# A nanobody against a Flavobacteriaceae sorting domain

A leucine sits in a loop of the target, with an isoleucine on one side and a glycine and a glutamate on the other. Beside this loop, strands present a mixture of aliphatic and charged side chains. The site belongs to a secretion system C-terminal sorting domain-containing protein from unclassified Flavobacteriaceae, and our binder is a nanobody.

Target sequence: MSCLGLAAQQEAVESFNKNSEEKLAFQLYPNPMTGNTLNIVSDHTGLMSVLVVNILGEVVYETTTYEHFITPNNLKAGIYIVKIMRGGRQGLGRLVVP

Starting nanobody: EVQLLESGGGEVQPGGSLRLSCAASGFTVSDVLMSWYRQAPGKQREWVSIIFPKGLTFYAESVKGRFTISRDNAKNTLYLQMSSLRAEDTAVYYCARLKELFSDSWDEDGDYWGQGTLVTVKP

Predicted starting complex, target first:
């Protein structure tokens, strides 16, 4: 069973988005984030809002862009939630910064 | 010993409201990530809402604007206020303490789960 464009890296998402046409399917890479640029590839296009939040709930980065990437400068090592809005859909993902 | 006990489920008409409670013991709810999930018959468990230690909240798109997650730190209790309920909201609702944020598998995010409370929205 191949998810549509969903390779092994999306296996968990594939198991469980079938009644979620309102959800944004997306991938973050590199993850872990080894530089200052995070690519965000999604199943929709257009203006993208991105919010990066640490595990305490503090917003550490927020932007709106037509690009397929963001440059959150100087994120400290840790685990973050990335919230993405694009095409009227929301995506939530985990980002690891080494 | 960590325990989570959900209550407040029941039957409701479309458009109705319910408030779910999750009484926690063995830890402080405001120190950790807390979340609600739900599982409809024959469906996979899906994430509903999360509250962070500092009070930031996120919601699944399907419930945004209708559901509100909150907590009462004095009672060590997590809540889900549900309004404008629809038939598709019929599910067993679970509260969970999250050890890890938003894994690639929804069923791996919680390290402790309640037993669930059933919400039935009549057709």
């Amino acid at each position: 069973m191949s998810c549509l464009g969903l390779a092994a890296q999306q296996e968990a998402v594939e198991s469980f988005n079938k009644n979620s046409e309102e959800k944004l399917a997306f991938q973050l890479y590199p993850n872990p984030m080894t530089g200052n640029t995070l690519n965000i590839v999604s199943d929709h296009t257009g203006l993208m809002s991105v919010l990066v939040v640490n595990i305490l709930g503090e917003v550490v980065y927020e932007t709106t862009t037509y690009e397929h990437f963001i440059t959150p400068n100087n994120l400290k090592a840790g685990i973050y939630i990335v919230k993405i809005m694009r095409g009227g859909r929301q995506g939530l993902g985990r980002l690891v910064v080494p | 010993e960590v325990q989570l006990l959900e209550s407040g489920g029941g039957e409701v008409q479309p458009g109705g409201s319910l408030r779910l409670s999750c009484a926690a013991s063995g830890f402080t709810v405001s120190d950790v990530l807390m979340s609600w999930y739900r599982q409809a018959p024959g469906k996979q468990r899906e994430w509903v809402s999360i509250i962070f230690p500092k009070g930031l909240t996120f919601y699944a798109e399907s419930v945004k604007g209708r559901f509100t997650i909150s907590r009462d730190n004095a009672k060590n209790t997590l809540y889900l206020q549900m309004s404008s309920l629809r038939a598709e909201d019929t599910a067993v609702y679970y509260c969970a303490r999250l050890k890890e944020l938003f894994s690639d598998s929804w069923d791996e995010d919680g390290d402790y789960w309640g037993q669930g409370t059933l919400v039935t929205v009549k057709p």

Structures and effects alike come from comparing computer predictions of the interface, not from measurement. Residues are numbered sequentially along each chain, without an antibody numbering scheme.

That leucine is the target's L56. At the start, the binder's CDR2 meets it with F52, P53 and K54, while binder F58 lies across the neighboring strands and L101, in CDR3, rests on target I79 and I81.

## The target's loop and the flank of the site

What happens if we make two conservative swaps together, K54->R + L101->I? The predicted effect is strongly negative. Binder K54 has a backbone hydrogen bond to target L56 and a salt bridge to target E58, and L101 covers a hydrophobic spot on the strands. The variant cannot be placed reliably on the target, so we have no new contacts to inspect and cannot divide the blame between the swaps.

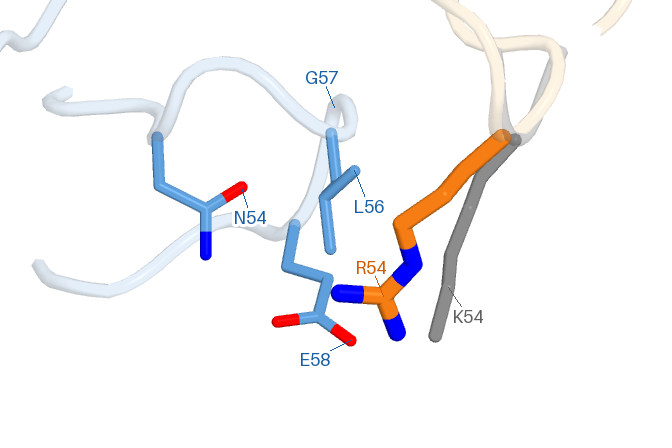
K54->R is laid onto the earlier pose near target N54, L56, G57 and E58, with the old side chain gray, the new one orange and target residues blue. Each close-up shows one of several predicted models, with close polar atoms joined by dashes; the description keeps to bonds found in a majority of the models.

How does the design respond to W106->D in CDR3? It becomes a far poorer predicted binder. The tryptophan only grazes target F16, yet with aspartate no dependable complex emerges. So faint a contact does not explain the loss, though a large nonpolar ring may help organize CDR3 in a way a small acid cannot.

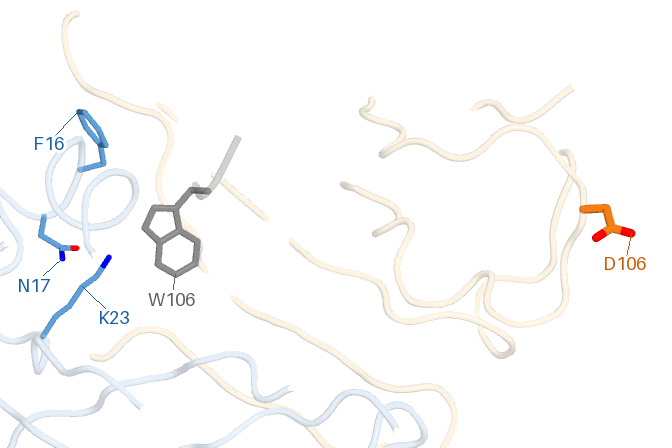
W106->D is laid onto the earlier pose, with target F16, N17 and K23.

And K54->G, on its own? This is predicted to diminish binding sharply, and the nanobody's placement is again uncertain. Glycine has neither the charge to pair with target E58 nor the hydrocarbon stem to lie against target L56, and it may also loosen CDR2. We keep the starting design.

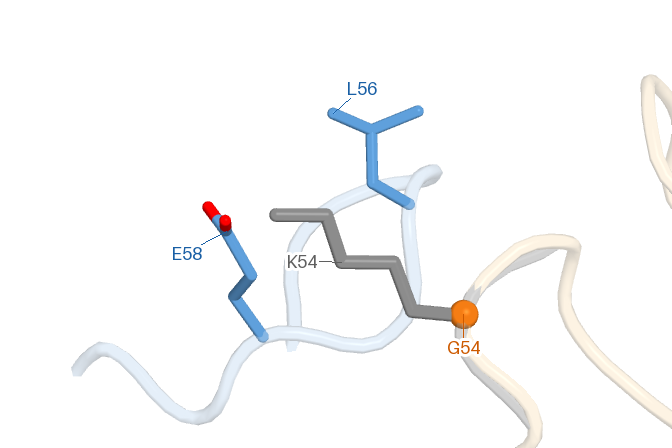
K54->G is laid onto the earlier pose beside target L56 and E58.

## CDR3 beside the strands

What do you expect from F102->L, an aromatic ring exchanged for an aliphatic branch? The swap is predicted to be beneficial, and we carry it forward. Phenylalanine brushes target I81 and R94, whereas leucine brushes only R94, and the nanobody shifts on the target. The benefit may come from that resettling, since leucine adds no contact.

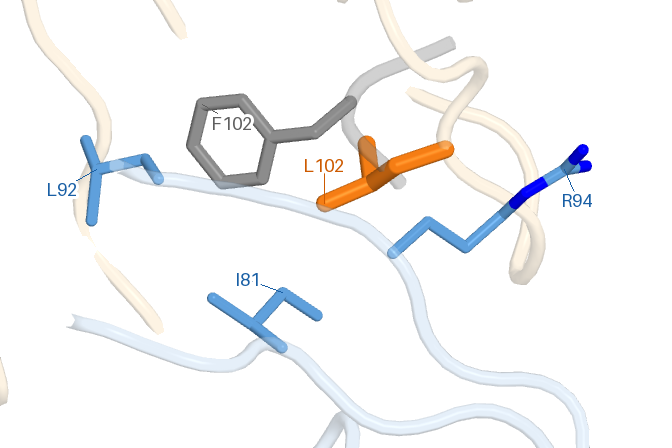
F102->L is shown with target I81, L92 and R94.

Does it matter if we move a negative charge along CDR3 with S105->D + E108->N? The predicted effect is positive, making this the best design so far. Neither position holds a lasting contact with the target, before or after. An influence on loop shape is plausible, and the credit belongs to the pair.

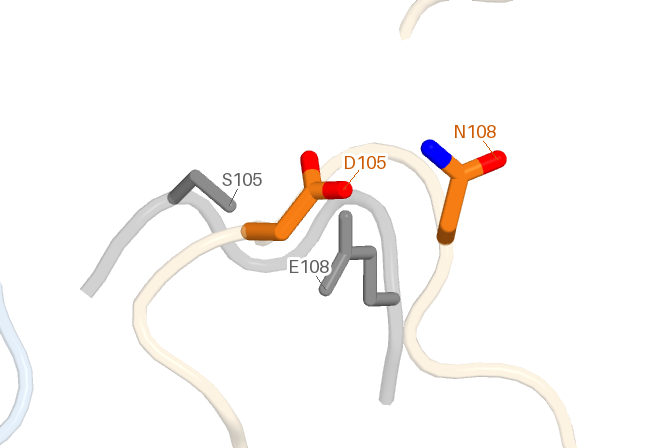
S105->D + E108->N is shown, with no target residue near enough to draw.

## CDR1 and CDR2 at the target's loop

What follows from removing a CDR1 side chain with L33->G? The swap is predicted to be highly deleterious. Leucine makes only glancing contact with target I55, but glycine keeps no steady contact at all, and the binder changes position. Bulk here may support the surrounding binder loops as well as reaching the target.

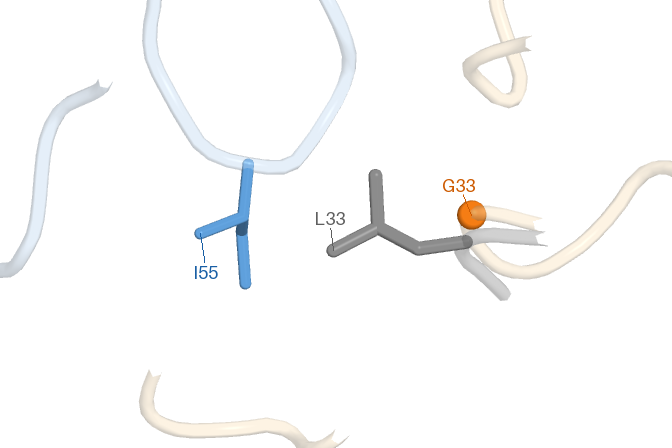
L33->G is shown beside target I55.

Suppose we turn to CDR2 and try P53->L? Predicted binding diminishes greatly. Leucine sits against target L56 just as proline does, but next door, binder K54 stops packing against target E58. Proline restricts the backbone, so a reasonable inference is that it holds the turn in a shape that aims the lysine.

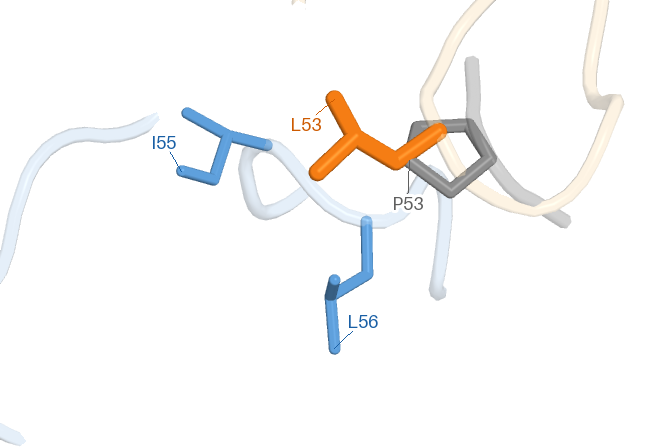
P53->L is shown with target I55 and L56.

## CDR3 near the target's R94

How does a small polar side chain fare, in L102->S? The predicted effect is negative. In the best design so far, the backbone of L102 now forms a hydrogen bond to target R94, while serine only skims that arginine. Serine has the same backbone atoms, which suggests that the side chain helps to position them.

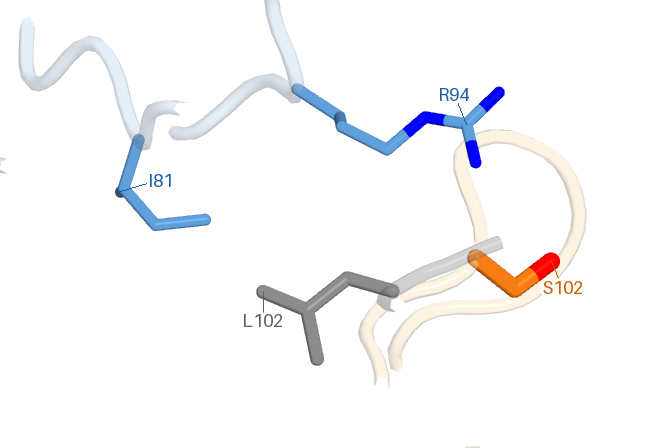
L102->S is shown with target I81 and R94.

Then what about L102->V? This swap is predicted to be roughly neutral, and leucine stays. Valine also trades the hydrogen bond for a light touch on target R94, so that bond alone cannot explain the serine result. Taken together, phenylalanine, leucine, serine and valine suggest a preference for a moderately sized aliphatic group.

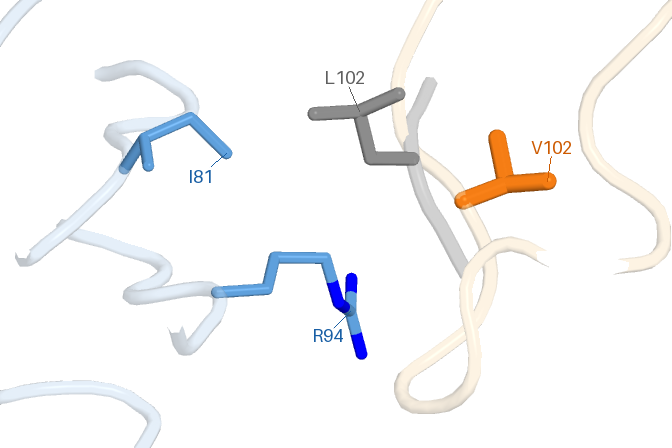
L102->V is shown with target I81 and R94.

## Across the strands and the adjoining loop

Where does P53->L + F58->M leave us? With a much poorer predicted binder. Binder F58 spans target L51, V53, K83 and L92, and methionine retains only K83. L53 stays against target L56 and adds a backbone hydrogen bond to target I55.

As the nanobody shifts, its E61 and L102 gain packing on target M85 and R94 respectively, while its K54 loses packing on target E58. Because the proline swap is already damaging alone, we cannot tell how much methionine costs.

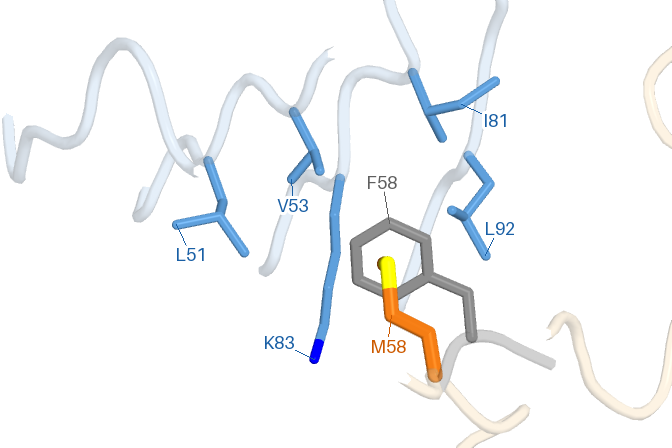
F58->M is shown with target L51, V53, I81, K83 and L92.

What does a smaller aromatic ring do, in W106->F? It is predicted to boost binding, and we keep it. By this stage the tryptophan lies on target I81 and L92. Phenylalanine preserves both contacts, and binder L102 gains packing against target R94. Recalling aspartate here, we can infer that the position suits a hydrophobic ring, and that a compact one may let CDR3 settle closer.

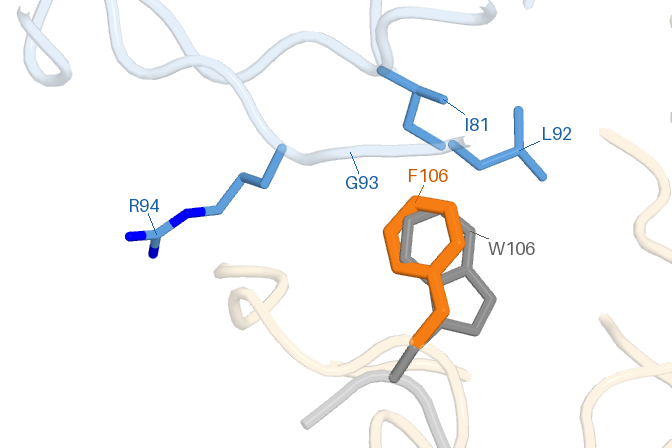
W106->F is shown with target I81, L92, G93 and R94.

How do the neighboring swaps P53->L + K54->G behave together? Their predicted effect is heavily negative. L53 packs against target I55 and L56 and forms a backbone hydrogen bond with I55. G54 keeps the backbone bond to target L56, but the lysine's packing and its salt bridge to target E58 are gone. Backbone bonding apparently cannot make up for what the original pair supplies.

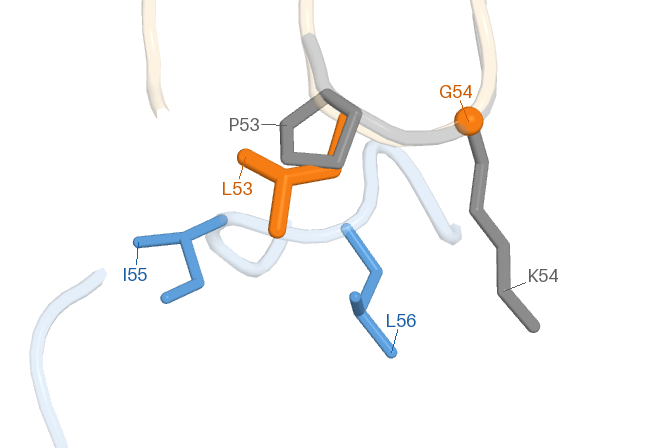
P53->L + K54->G is shown near target I55 and L56, with the old binder laid onto the new pose.

What if we exchange one hydrophobic residue for another with F58->V? This is predicted to be severely deleterious. The ring reaches target L51, V53 and K83, whereas valine holds on to nothing consistently, and binder L102 also loses its packing on target R94. Hydrophobicity alone seems insufficient: covering these strands probably takes the length and breadth of a ring.

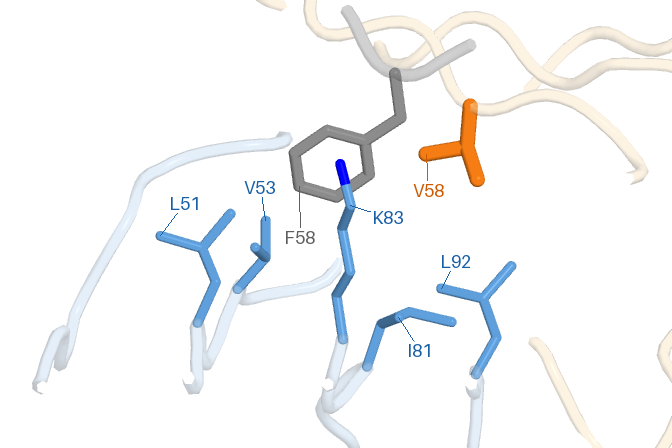
F58->V is shown with target L51, V53, I81, K83 and L92.

## CDR1 beside the target's I55

Does changing to an isomer, L33->I, make a difference? The variant is a better predicted binder and becomes the best design so far. Both side chains now pack against target I55, and after the swap binder F52 no longer does. These contacts do not explain the gain. Given the glycine result, nonpolar bulk seems useful here, and branching nearer the backbone may fit better.

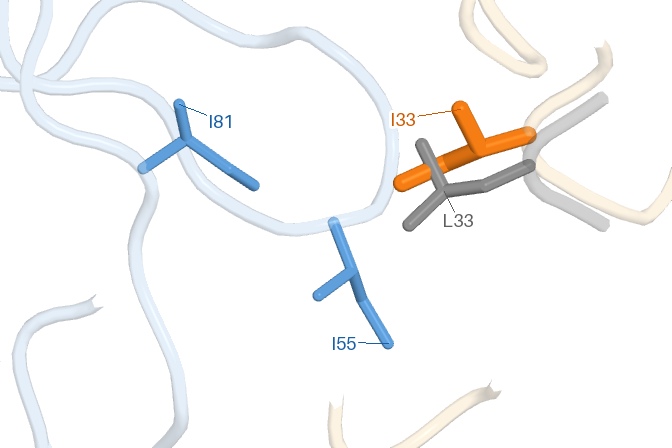
L33->I is shown with target I55 and I81.

## CDR3 and CDR2 along the strands

What comes of removing a charge with D109->N? The predicted effect is positive, so the swap is carried forward. Neither residue stays in contact with the target, but target R94 changes partners, losing a salt bridge to binder D104 and gaining a hydrogen bond to the backbone of binder L101. The neutral amide probably acts indirectly, by rearranging CDR3.

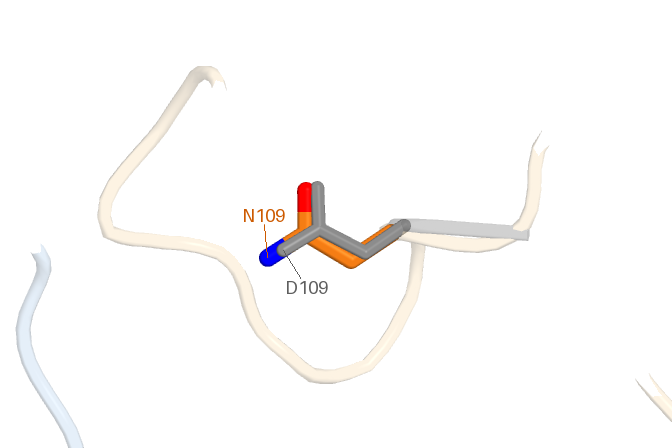
D109->N is shown, with no target residue near enough to draw.

With that in mind, how would you rank L101->P? It is predicted to be about neutral, and we retain leucine. The backbone hydrogen bond to target R94 disappears, leaving proline in marginal contact with target I79. That bond may contribute little, or proline's rigidity may offset its loss.

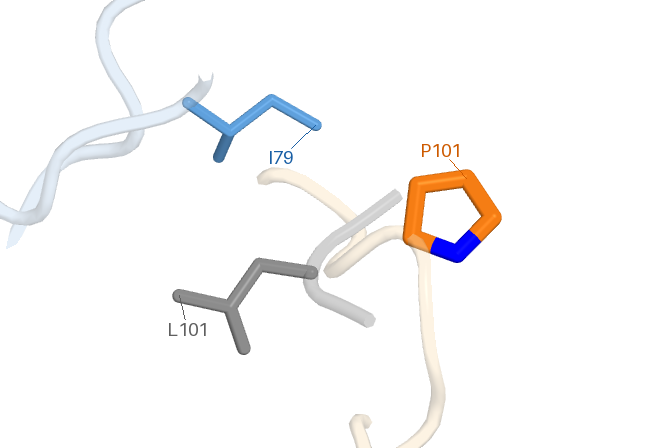
L101->P is shown near target I79, with the old binder laid onto the new pose.

What about a long, charged side chain in CDR2, F58->K? It is predicted to diminish binding drastically. Phenylalanine covers target L51, V53, K83 and L92, and the lysine variant yields no trustworthy arrangement of the two proteins. A positive charge would presumably be ill suited to those aliphatic residues and repelled by target K83.

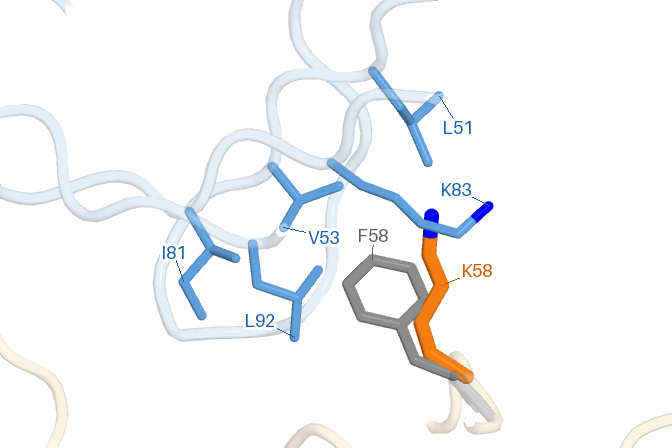
F58->K is laid onto the earlier pose, with target L51, V53, I81, K83 and L92.

## The whole interface

The best design overall carries L33->I + F102->L + S105->D + W106->F + E108->N + D109->N. It is a far better predicted binder than the start, and its interface is modelled with confidence.

Final nanobody: EVQLLESGGGEVQPGGSLRLSCAASGFTVSDVIMSWYRQAPGKQREWVSIIFPKGLTFYAESVKGRFTISRDNAKNTLYLQMSSLRAEDTAVYYCARLKELLSDDFDNNGDYWGQGTLVTVKP

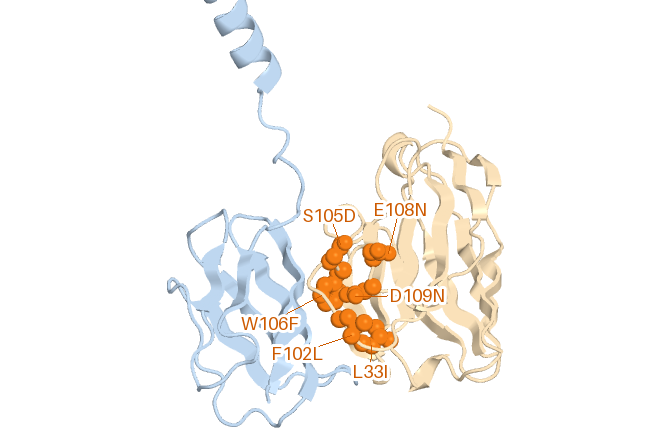
The final complex is shown with the target pale blue, the binder pale orange and the side chains that differ from the start as orange spheres.

So what does this target want from a binder? The predictions favor a CDR2 that grips the target's loop and covers the strands beside it. That means a rigid P53 against target L56, a positive K54 pairing with target E58, and an aromatic F58 over target L51, V53, K83 and L92. Binder W47 and F52 add aromatic packing, and binder E46 and D107 form salt bridges with target K23, although no variant tests those positions.

Around this core, the predictions favor closely fitted hydrophobic side chains on the binder: isoleucine at 33 against target I55, leucine or valine at 102 near target R94, and phenylalanine at 106 on target I81, L92 and G93. Position 101 accepts leucine or proline. The binder's D105 and N108 as a pair, and its N109, are favored without steady target contact, so the rest of CDR3 deserves attention too.

The choices to avoid in the binder, as far as the predictions go, are glycine at 33 or 54, leucine at 53, a short or positively charged side chain at 58, serine or phenylalanine at 102, and aspartate at 106.